Mutating a minibinder against Runella PhnO

The starting design is an 89-residue minibinder that lays its strands against a mostly helical surface of the PhnO protein from Runella. All structures and binding changes here are computed, not measured in the lab.

Target sequence: MPSIFLRRATPPDVTLIYSFLCELEEETFDFEQFNTIYNRNLLNPDCHYFLAFDHDRCVGYASVHAQWLLHHCGKVGEIQEMFVIPDYRSKGIGQLLIQQLFEVAQHENFEILEVTANKKRLDTHRFYERQGLERTHFKFVKKMK

Starting binder: MDIKKEIEEFIKKAEEYKKDPEYKDLEVGRFIQVIQNKFLFLTIYVIKDGIEYPIHVKPIKLTDALLKQLKEYLPDLKIDSDIVVYRLQ

Backbone model:
Amino acid sequence: MPSIFLRRATPPDVTLIYSFLCELEEETFDFEQFNTIYNRNLLNPDCHYFLAFDHDRCVGYASVHAQWLLHHCGKVGEIQEMFVIPDYRSKGIGQLLIQQLFEVAQHENFEILEVTANKKRLDTHRFYERQGLERTHFKFVKKMK
Amino acid sequence: MDIKKEIEEFIKKAEEYKKDPEYKDLEVGRFIQVIQNKFLFLTIYVIKDGIEYPIHVKPIKLTDALLKQLKEYLPDLKIDSDIVVYRLQ
Repeated sequence: MPSIFLRRATPPDVTLIYSFLCELEEETFDFEQFNTIYNRNLLNPDCHYFLAFDHDRCVGYASVHAQWLLHHCGKVGEIQEMFVIPDYRSKGIGQLLIQQLFEVAQHENFEILEVTANKKRLDTHRFYERQGLERTHFKFVKKMK
Repeated sequence: MDIKKEIEEFIKKAEEYKKDPEYKDLEVGRFIQVIQNKFLFLTIYVIKDGIEYPIHVKPIKLTDALLKQLKEYLPDLKIDSDIVVYRLQ
């Protein structure tokens, strides 16, 4: 039975998070730009990054960004990424990670916690629905670059 | 690409940081990481309040050929795990 602990990300964790997100998005990001954004976001109290560990092995990652939104008259959290390494999937680690994000939402008094998932990631949709999130909106995208 | 040359240049760069007026009064260290057999990161850091702050990070995307070079150069590196950290002196 894995003993999983969670902690907030720190500056040296950038390489772990970069590697996980490159795998998640199936893309190799520009590291210099990624690192600049990461370090800026670590200084922002509305950006929350968590890592999950089985002993010394980092096995998962989750993040939420909060904004004060006028049309909600309050603070809204957007889950930015959720990732669990393949060997640890379906072992409850995603649930531990999202529960940590629910605790942030409660502590920071979010009005709503939202997430956008790629329409082709059906197991991700099922996971969020099991956690009590509802699919209520469409996202329209225009690439500017 | 020559992994040995890249690591040797990285070690030399770390020694230059120790002499840099900005960092000379700080503890400067270095390590490499192999993550998911996919990336090699060469990291130089300083310690502030017990936290390692990366000041130079060079990512190298690993091909099978580069991974083989790395294993030949650093045979004690255990690359069968998802995350390997090797601290250079």

On the binder's first strand, Q33 hydrogen-bonds to target T15, and I35 rests on T15, L16 and S19. Binder Q36, in the following loop, touches target F20 and hydrogen-bonds to E23. On the second strand, F39 covers target Y18, S19 and C22, while F41 covers T15, Y18 and F31. The third strand meets target P11 and P12 through I51, E52, Y53 and P54, lays V57 and P59 against target F31, and hydrogen-bonds to target T28 through K61.

Each mutant is made from the working design, the best so far, and replaces it only if predicted to bind better.

1. K38→A/F41→G, set against the working design, is predicted to bind far more weakly. The model cannot place it reliably. Binder K38 only grazed target E23, whereas F41 filled the space between target T15, Y18 and F31. Glycine removes that ring and is a poor strand former, so it is the likelier culprit, though the mutations are not separated.

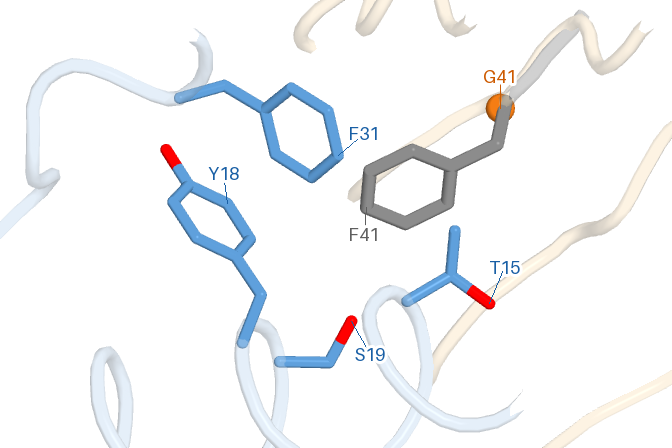
F41→G near target T15, Y18, S19 and F31, with the mutant laid onto the earlier pose, the old side chain gray, the new orange and target residues blue. The close-ups each come from a single predicted structure, whose polar contacts are dashed; the text follows the consensus of the predictions, so the two can differ.

2. Q33→L/D82→E is judged by the model to bind worse. Leucine cannot make the hydrogen bond that Q33 made to target T15. E82 forms a salt bridge with target R57, where D82 had no lasting contact, but the binder moves: its I35 leaves target T15 and L16, and its Q36 loses the bond to E23. The new ion pair apparently does not cover those losses.

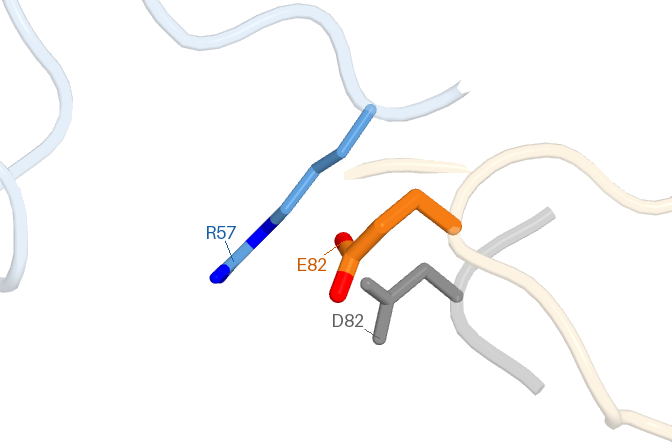
D82→E beside target R57, with the old binder laid onto the new pose.

3. I44→V/K78→N is expected to show weaker binding than the working design. Neither position holds a contact with the target, before or after. Elsewhere, binder Q33 settles against target T15 and Q36 loses its hydrogen bond to E23. Any effect seems indirect, and the contacts do not show how it arises.

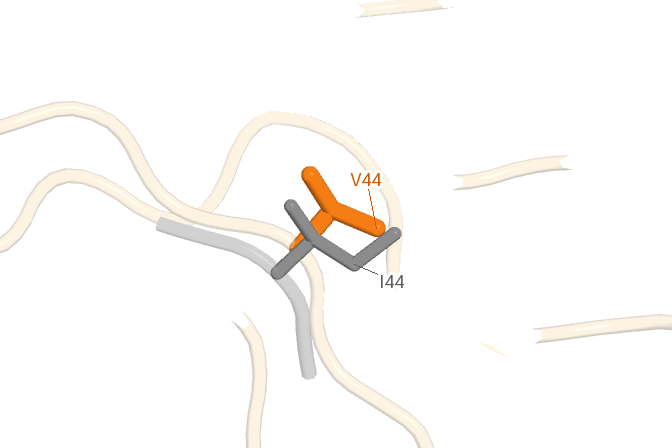
I44→V, with no target residue close enough to draw.

4. Q33→M/F39→Y scores far below the working design in the prediction. No trustworthy binding mode emerges. Methionine gives up the amide that bonded to target T15, and tyrosine adds a hydroxyl to the ring that lay on target Y18, S19 and C22. That hydroxyl may lack room or a partner, but either mutation could be responsible.

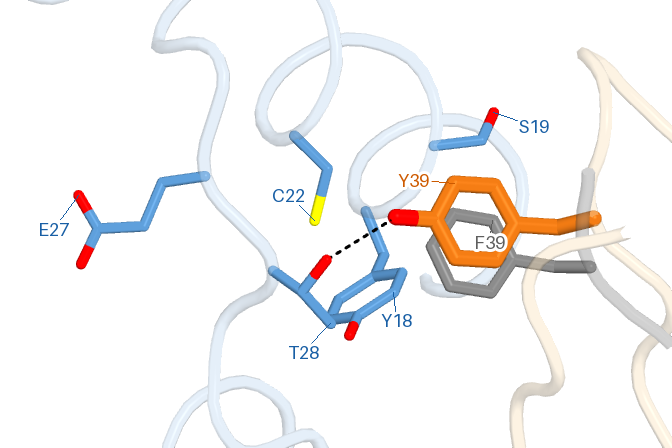
F39→Y among target Y18, S19, C22, E27 and T28.

5. After F39→H/F41→H, the binder is expected to hold more loosely. H39 merely brushes target S19 and E23, and H41 lies on Y18 and S19 rather than spanning T15, Y18 and F31. The binder slides, making new contacts with target P12, V14 and I85, while its I35 leaves T15, P54 leaves P11 and P59 leaves F31. Smaller, more polar rings seem a poor substitute for the phenylalanine pair.

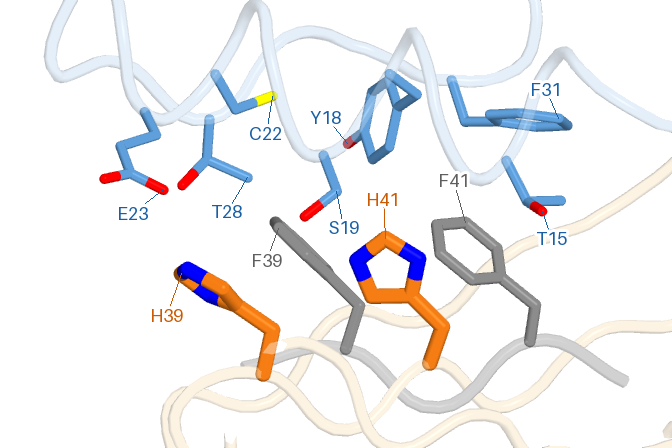
F39→H/F41→H with target T15, Y18, S19, C22, E23, T28 and F31.

6. Q33→S/V57→H is, in short, predicted to be much worse. The model finds no convincing placement. Serine is probably too short to reach target T15 as glutamine did, and histidine puts a polar ring where valine made a nonpolar contact with target F31. Both could contribute.

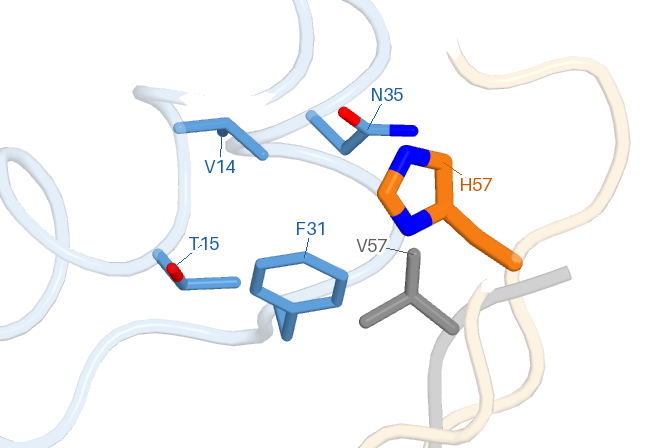
V57→H near target V14, T15, F31 and N35.

7. F39→V/P54→Y, compared with the working design, is modelled as the weaker binder. Where P54 sat on target P11 and P12, Y54 lies along P12, V14 and T15, hydrogen-bonds to the P12 backbone and uses its own backbone to bond to N35. But V39 loses the ring's hold on target Y18, S19 and C22, and the binder's I35, Q36 and K61 let go of S19, E23 and T28 respectively. The gains at one end seem outweighed at the other.

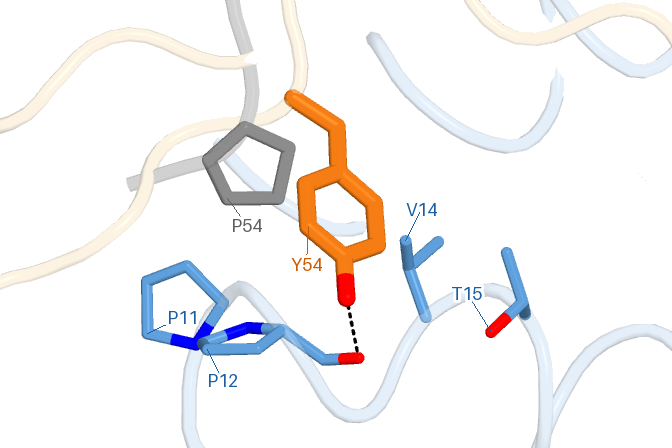
P54→Y against target P11, P12, V14 and T15.

8. Q36→D/K61→Q has its computed binding judged worse. Q36 touched target F20 and hydrogen-bonded to E23; aspartate loses both contacts and brings a negative charge close to that glutamate. Q61 still touches target T28, but without lysine's hydrogen bond. Repulsion and lost bonds are both plausible costs.

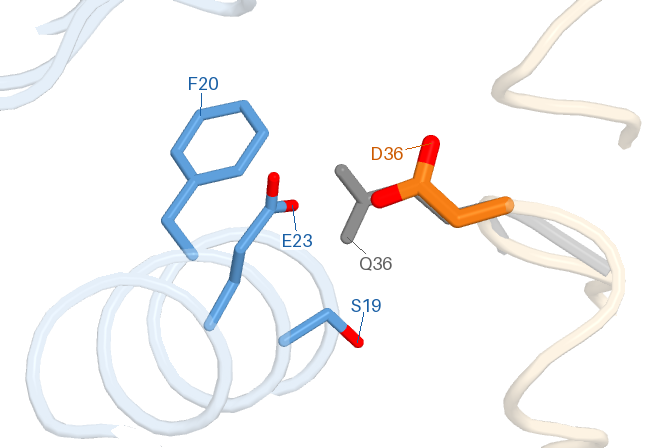
Q36→D near target S19, F20 and E23.

9. K38→Q/D82→S is expected to bind on par with the working design. K38 grazed target E23, and Q38 only skims S19, C22 and E23. S82 faintly touches target R57, which D82 did not steadily engage. Neither charge seems essential here, and the working design stays unchanged.

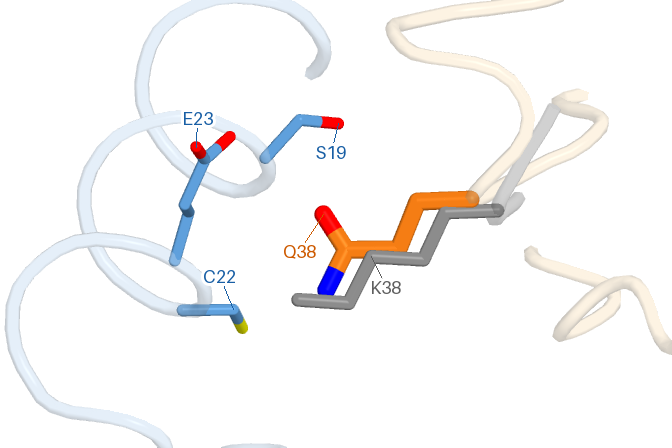
K38→Q near target S19, C22 and E23.

10. V57→I/V85→I is placed above the working design by the prediction. Binder I57 sits on target F31 as valine did, and its extra carbon may fill that nonpolar site better while still suiting a strand. Binder position 85 stays clear of the target. No new contact explains the gain, but both mutations are carried forward.

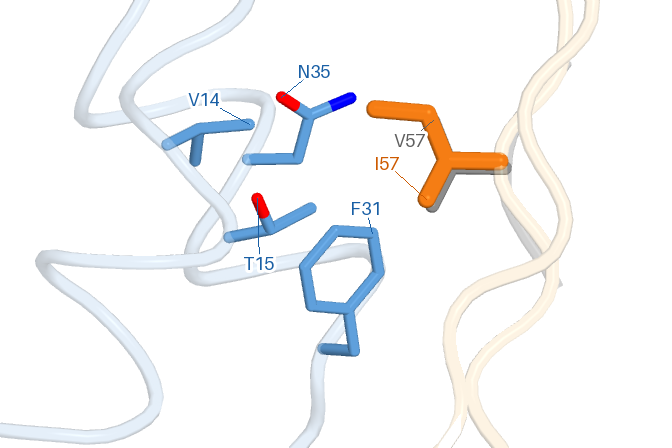
V57→I near target V14, T15, F31 and N35.

11. After Q36→R/H56→Y, the binder is predicted to bind tighter. Arginine turns the hydrogen bond with target E23 into a salt bridge, keeps the contact with F20 and reaches target I85, although it also nears the like-charged R57. Binder position 56 makes no lasting contact as either residue, so R36 is the more likely source of the gain. Both join the working design.

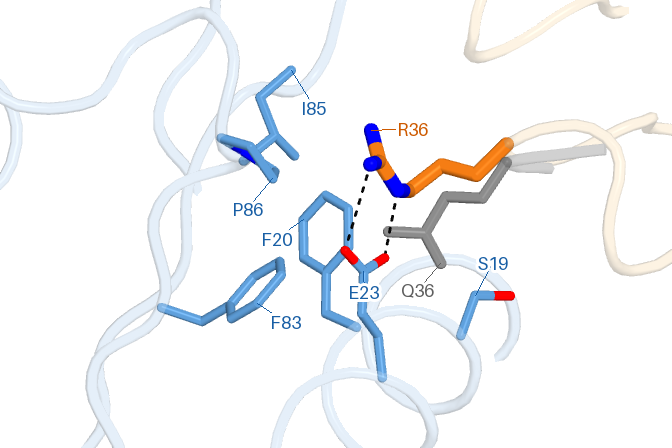
Q36→R with target S19, F20, E23, F83, I85 and P86.

12. D82→G/I85→T is, in a word, better by prediction. By now binder D82 forms a salt bridge with target R57 but also lies near the acidic D87; glycine gives up both. Binder T85 remains off the interface. Binder I83 gains target F20, while R36 leaves F20 and K38 loses a salt bridge it had acquired with E23. Less repulsion or a more flexible loop may let I83 settle in. Both mutations are kept.

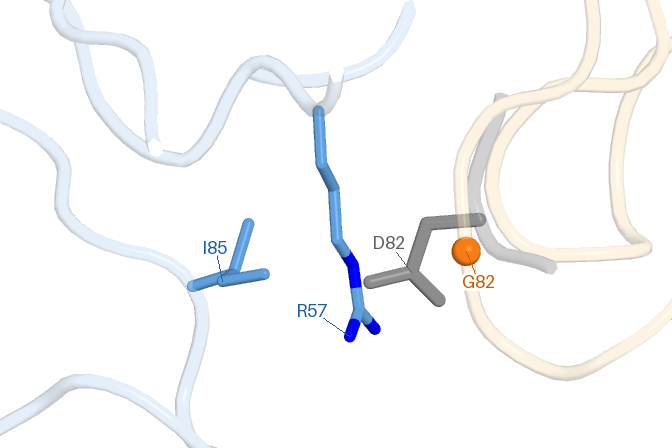
D82→G near target R57 and I85.

13. I57→V/L88→P, against this new working design, is predicted to bind more weakly. V57 still touches target F31, and binder position 88 touches nothing steadily in either form. Binder I51 gains target P11, but I83 slips off F20. This fits a preference for isoleucine at 57, though the proline might instead disturb the strand carrying I83.

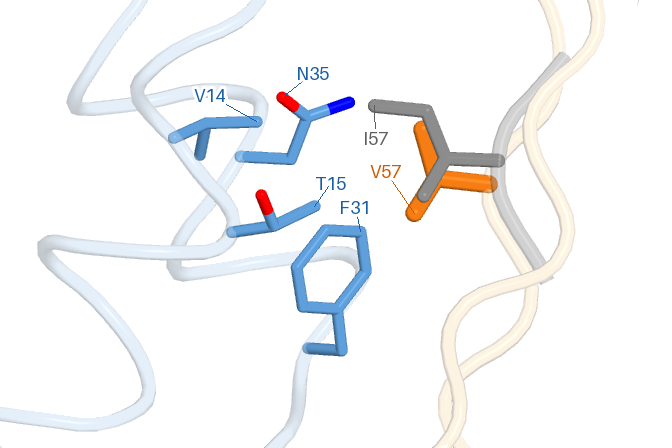
I57→V near target V14, T15, F31 and N35.

14. I35→V/G82→D is judged a worse binder in the model. The shorter V35 keeps target L16 and S19 but no longer reaches T15. D82 restores the salt bridge with target R57, and binder R36 regains F20. Once again, that salt bridge comes with no overall predicted benefit.

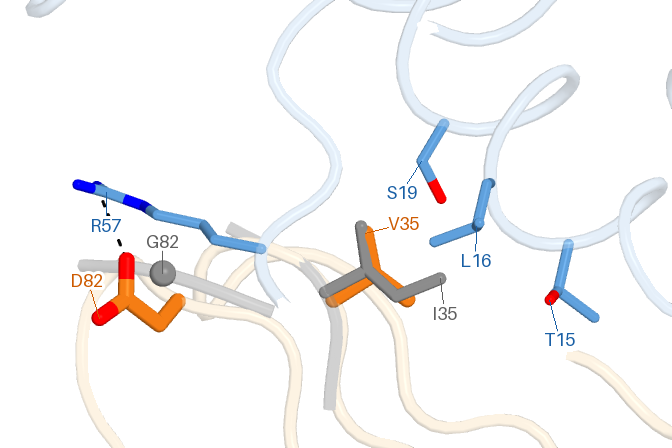
I35→V/G82→D with target T15, L16, S19 and R57.

15. Y53→E/I83→W is predicted to show far weaker binding than the working design. Glutamate loses the contact that the tyrosine ring made with target P11. Binder I83 nestled among target L16, F20 and C58, whereas tryptophan touches only L16, perhaps because it is too bulky to enter. Nonpolar packing suffers at both sites, so the blame cannot be divided.

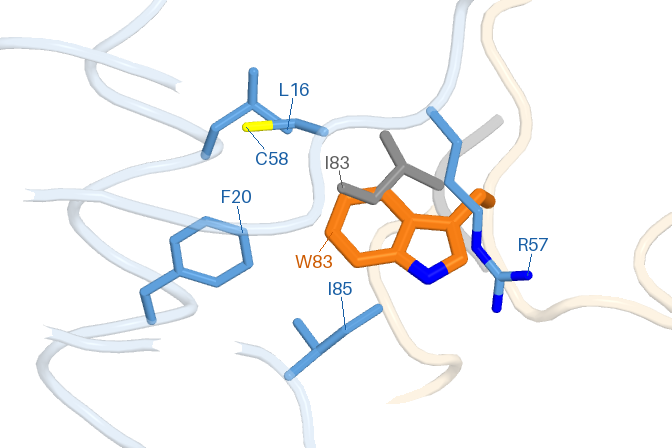
I83→W near target L16, F20, R57, C58 and I85.

16. F31→W/I35→V falls below the working design in computed binding. The binder's own F31 only brushed target P12, and tryptophan now rests on it. V35 again loses target T15. Two different mutants carrying V35 have now lost that contact and fared worse, which suggests that isoleucine's extra reach matters.

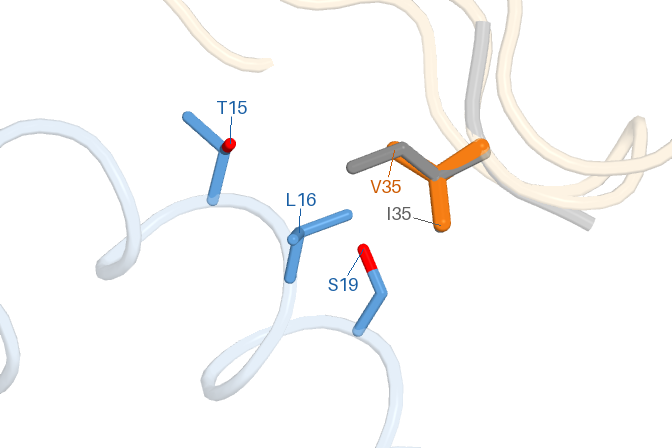
I35→V against target T15, L16 and S19.

17. After R36→K/I51→V, the binder is expected to bind far more loosely. Lysine keeps the salt bridge with target E23 but loses arginine's contact with target I85. V51 gives up a faint touch on target P11, and binder F39 comes off C22. Positive charge alone may not suffice at 36, though these modest changes do not fully explain so large a drop.

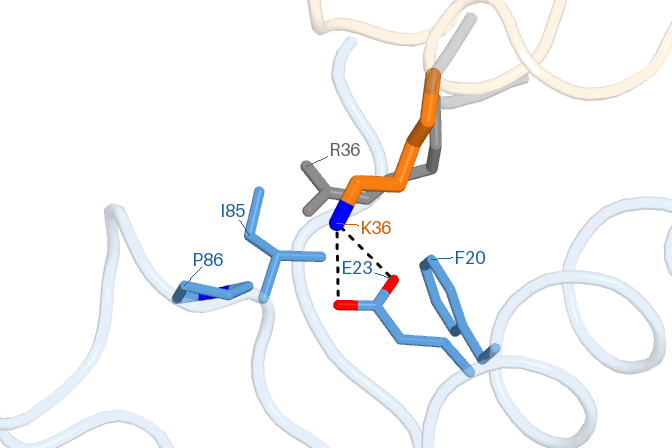
R36→K with target F20, E23, I85 and P86.

18. Q33→S/F41→L is, put briefly, far worse in the prediction. S33 loses the hydrogen bond to target T15, and L41 lies on Y18 and S19, giving up T15 and F31. The binder slips along the target: its I35 and R36 now lean on E23 and its F39 on E26, while I35 leaves T15 and L16, and R36 leaves I85. The contacts around T15 seem to hold the sheet in position.

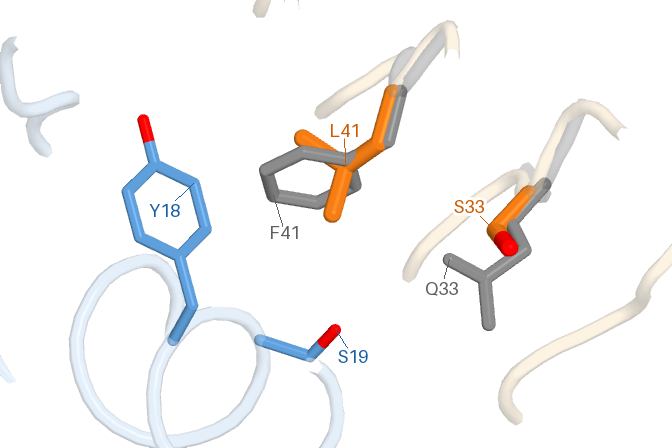
Q33→S/F41→L near target Y18 and S19, with the old binder laid onto the new pose.

The best design overall is the one from mutant 12, carrying Q36→R/H56→Y/V57→I/D82→G/V85→T relative to the start. It is predicted to bind far better than the starting design, with a confidently modelled interface.

Final binder: MDIKKEIEEFIKKAEEYKKDPEYKDLEVGRFIQVIRNKFLFLTIYVIKDGIEYPIYIKPIKLTDALLKQLKEYLPDLKIDSGIVTYRLQ

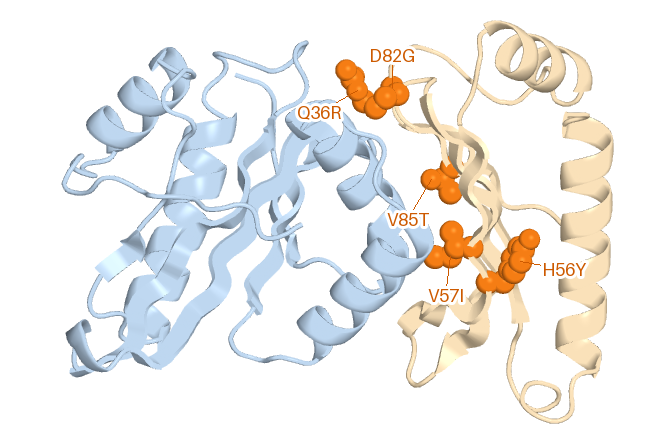
The final complex, with the target pale blue, the binder pale orange and side chains that differ from the start as orange spheres.

Because the mutations came in pairs, preferences at single positions are inferences. The predictions favor a mainly nonpolar sheet across the target helix that runs through T15, Y18 and S19: phenylalanines at binder 39 and 41, isoleucine at 35, and glutamine at 33 to hydrogen-bond to T15. Around this center, they favor isoleucine at binder 57 beside P59 on target F31, and isoleucine at 83 among target L16, F20 and C58. The best design also keeps Y53 and P54 at the target's P11 and P12, and K61 bonded to T28. Target E23 appears best served by arginine at binder 36, which supplies both charge and reach to target I85.

The predictions argue against smaller or more polar side chains at binder 35, 39 and 41, losing the amide at 33, an acid facing target E23, and a bulky ring at 83. A salt bridge from binder 82 to target R57 seems not worth pursuing, since the best design has glycine there.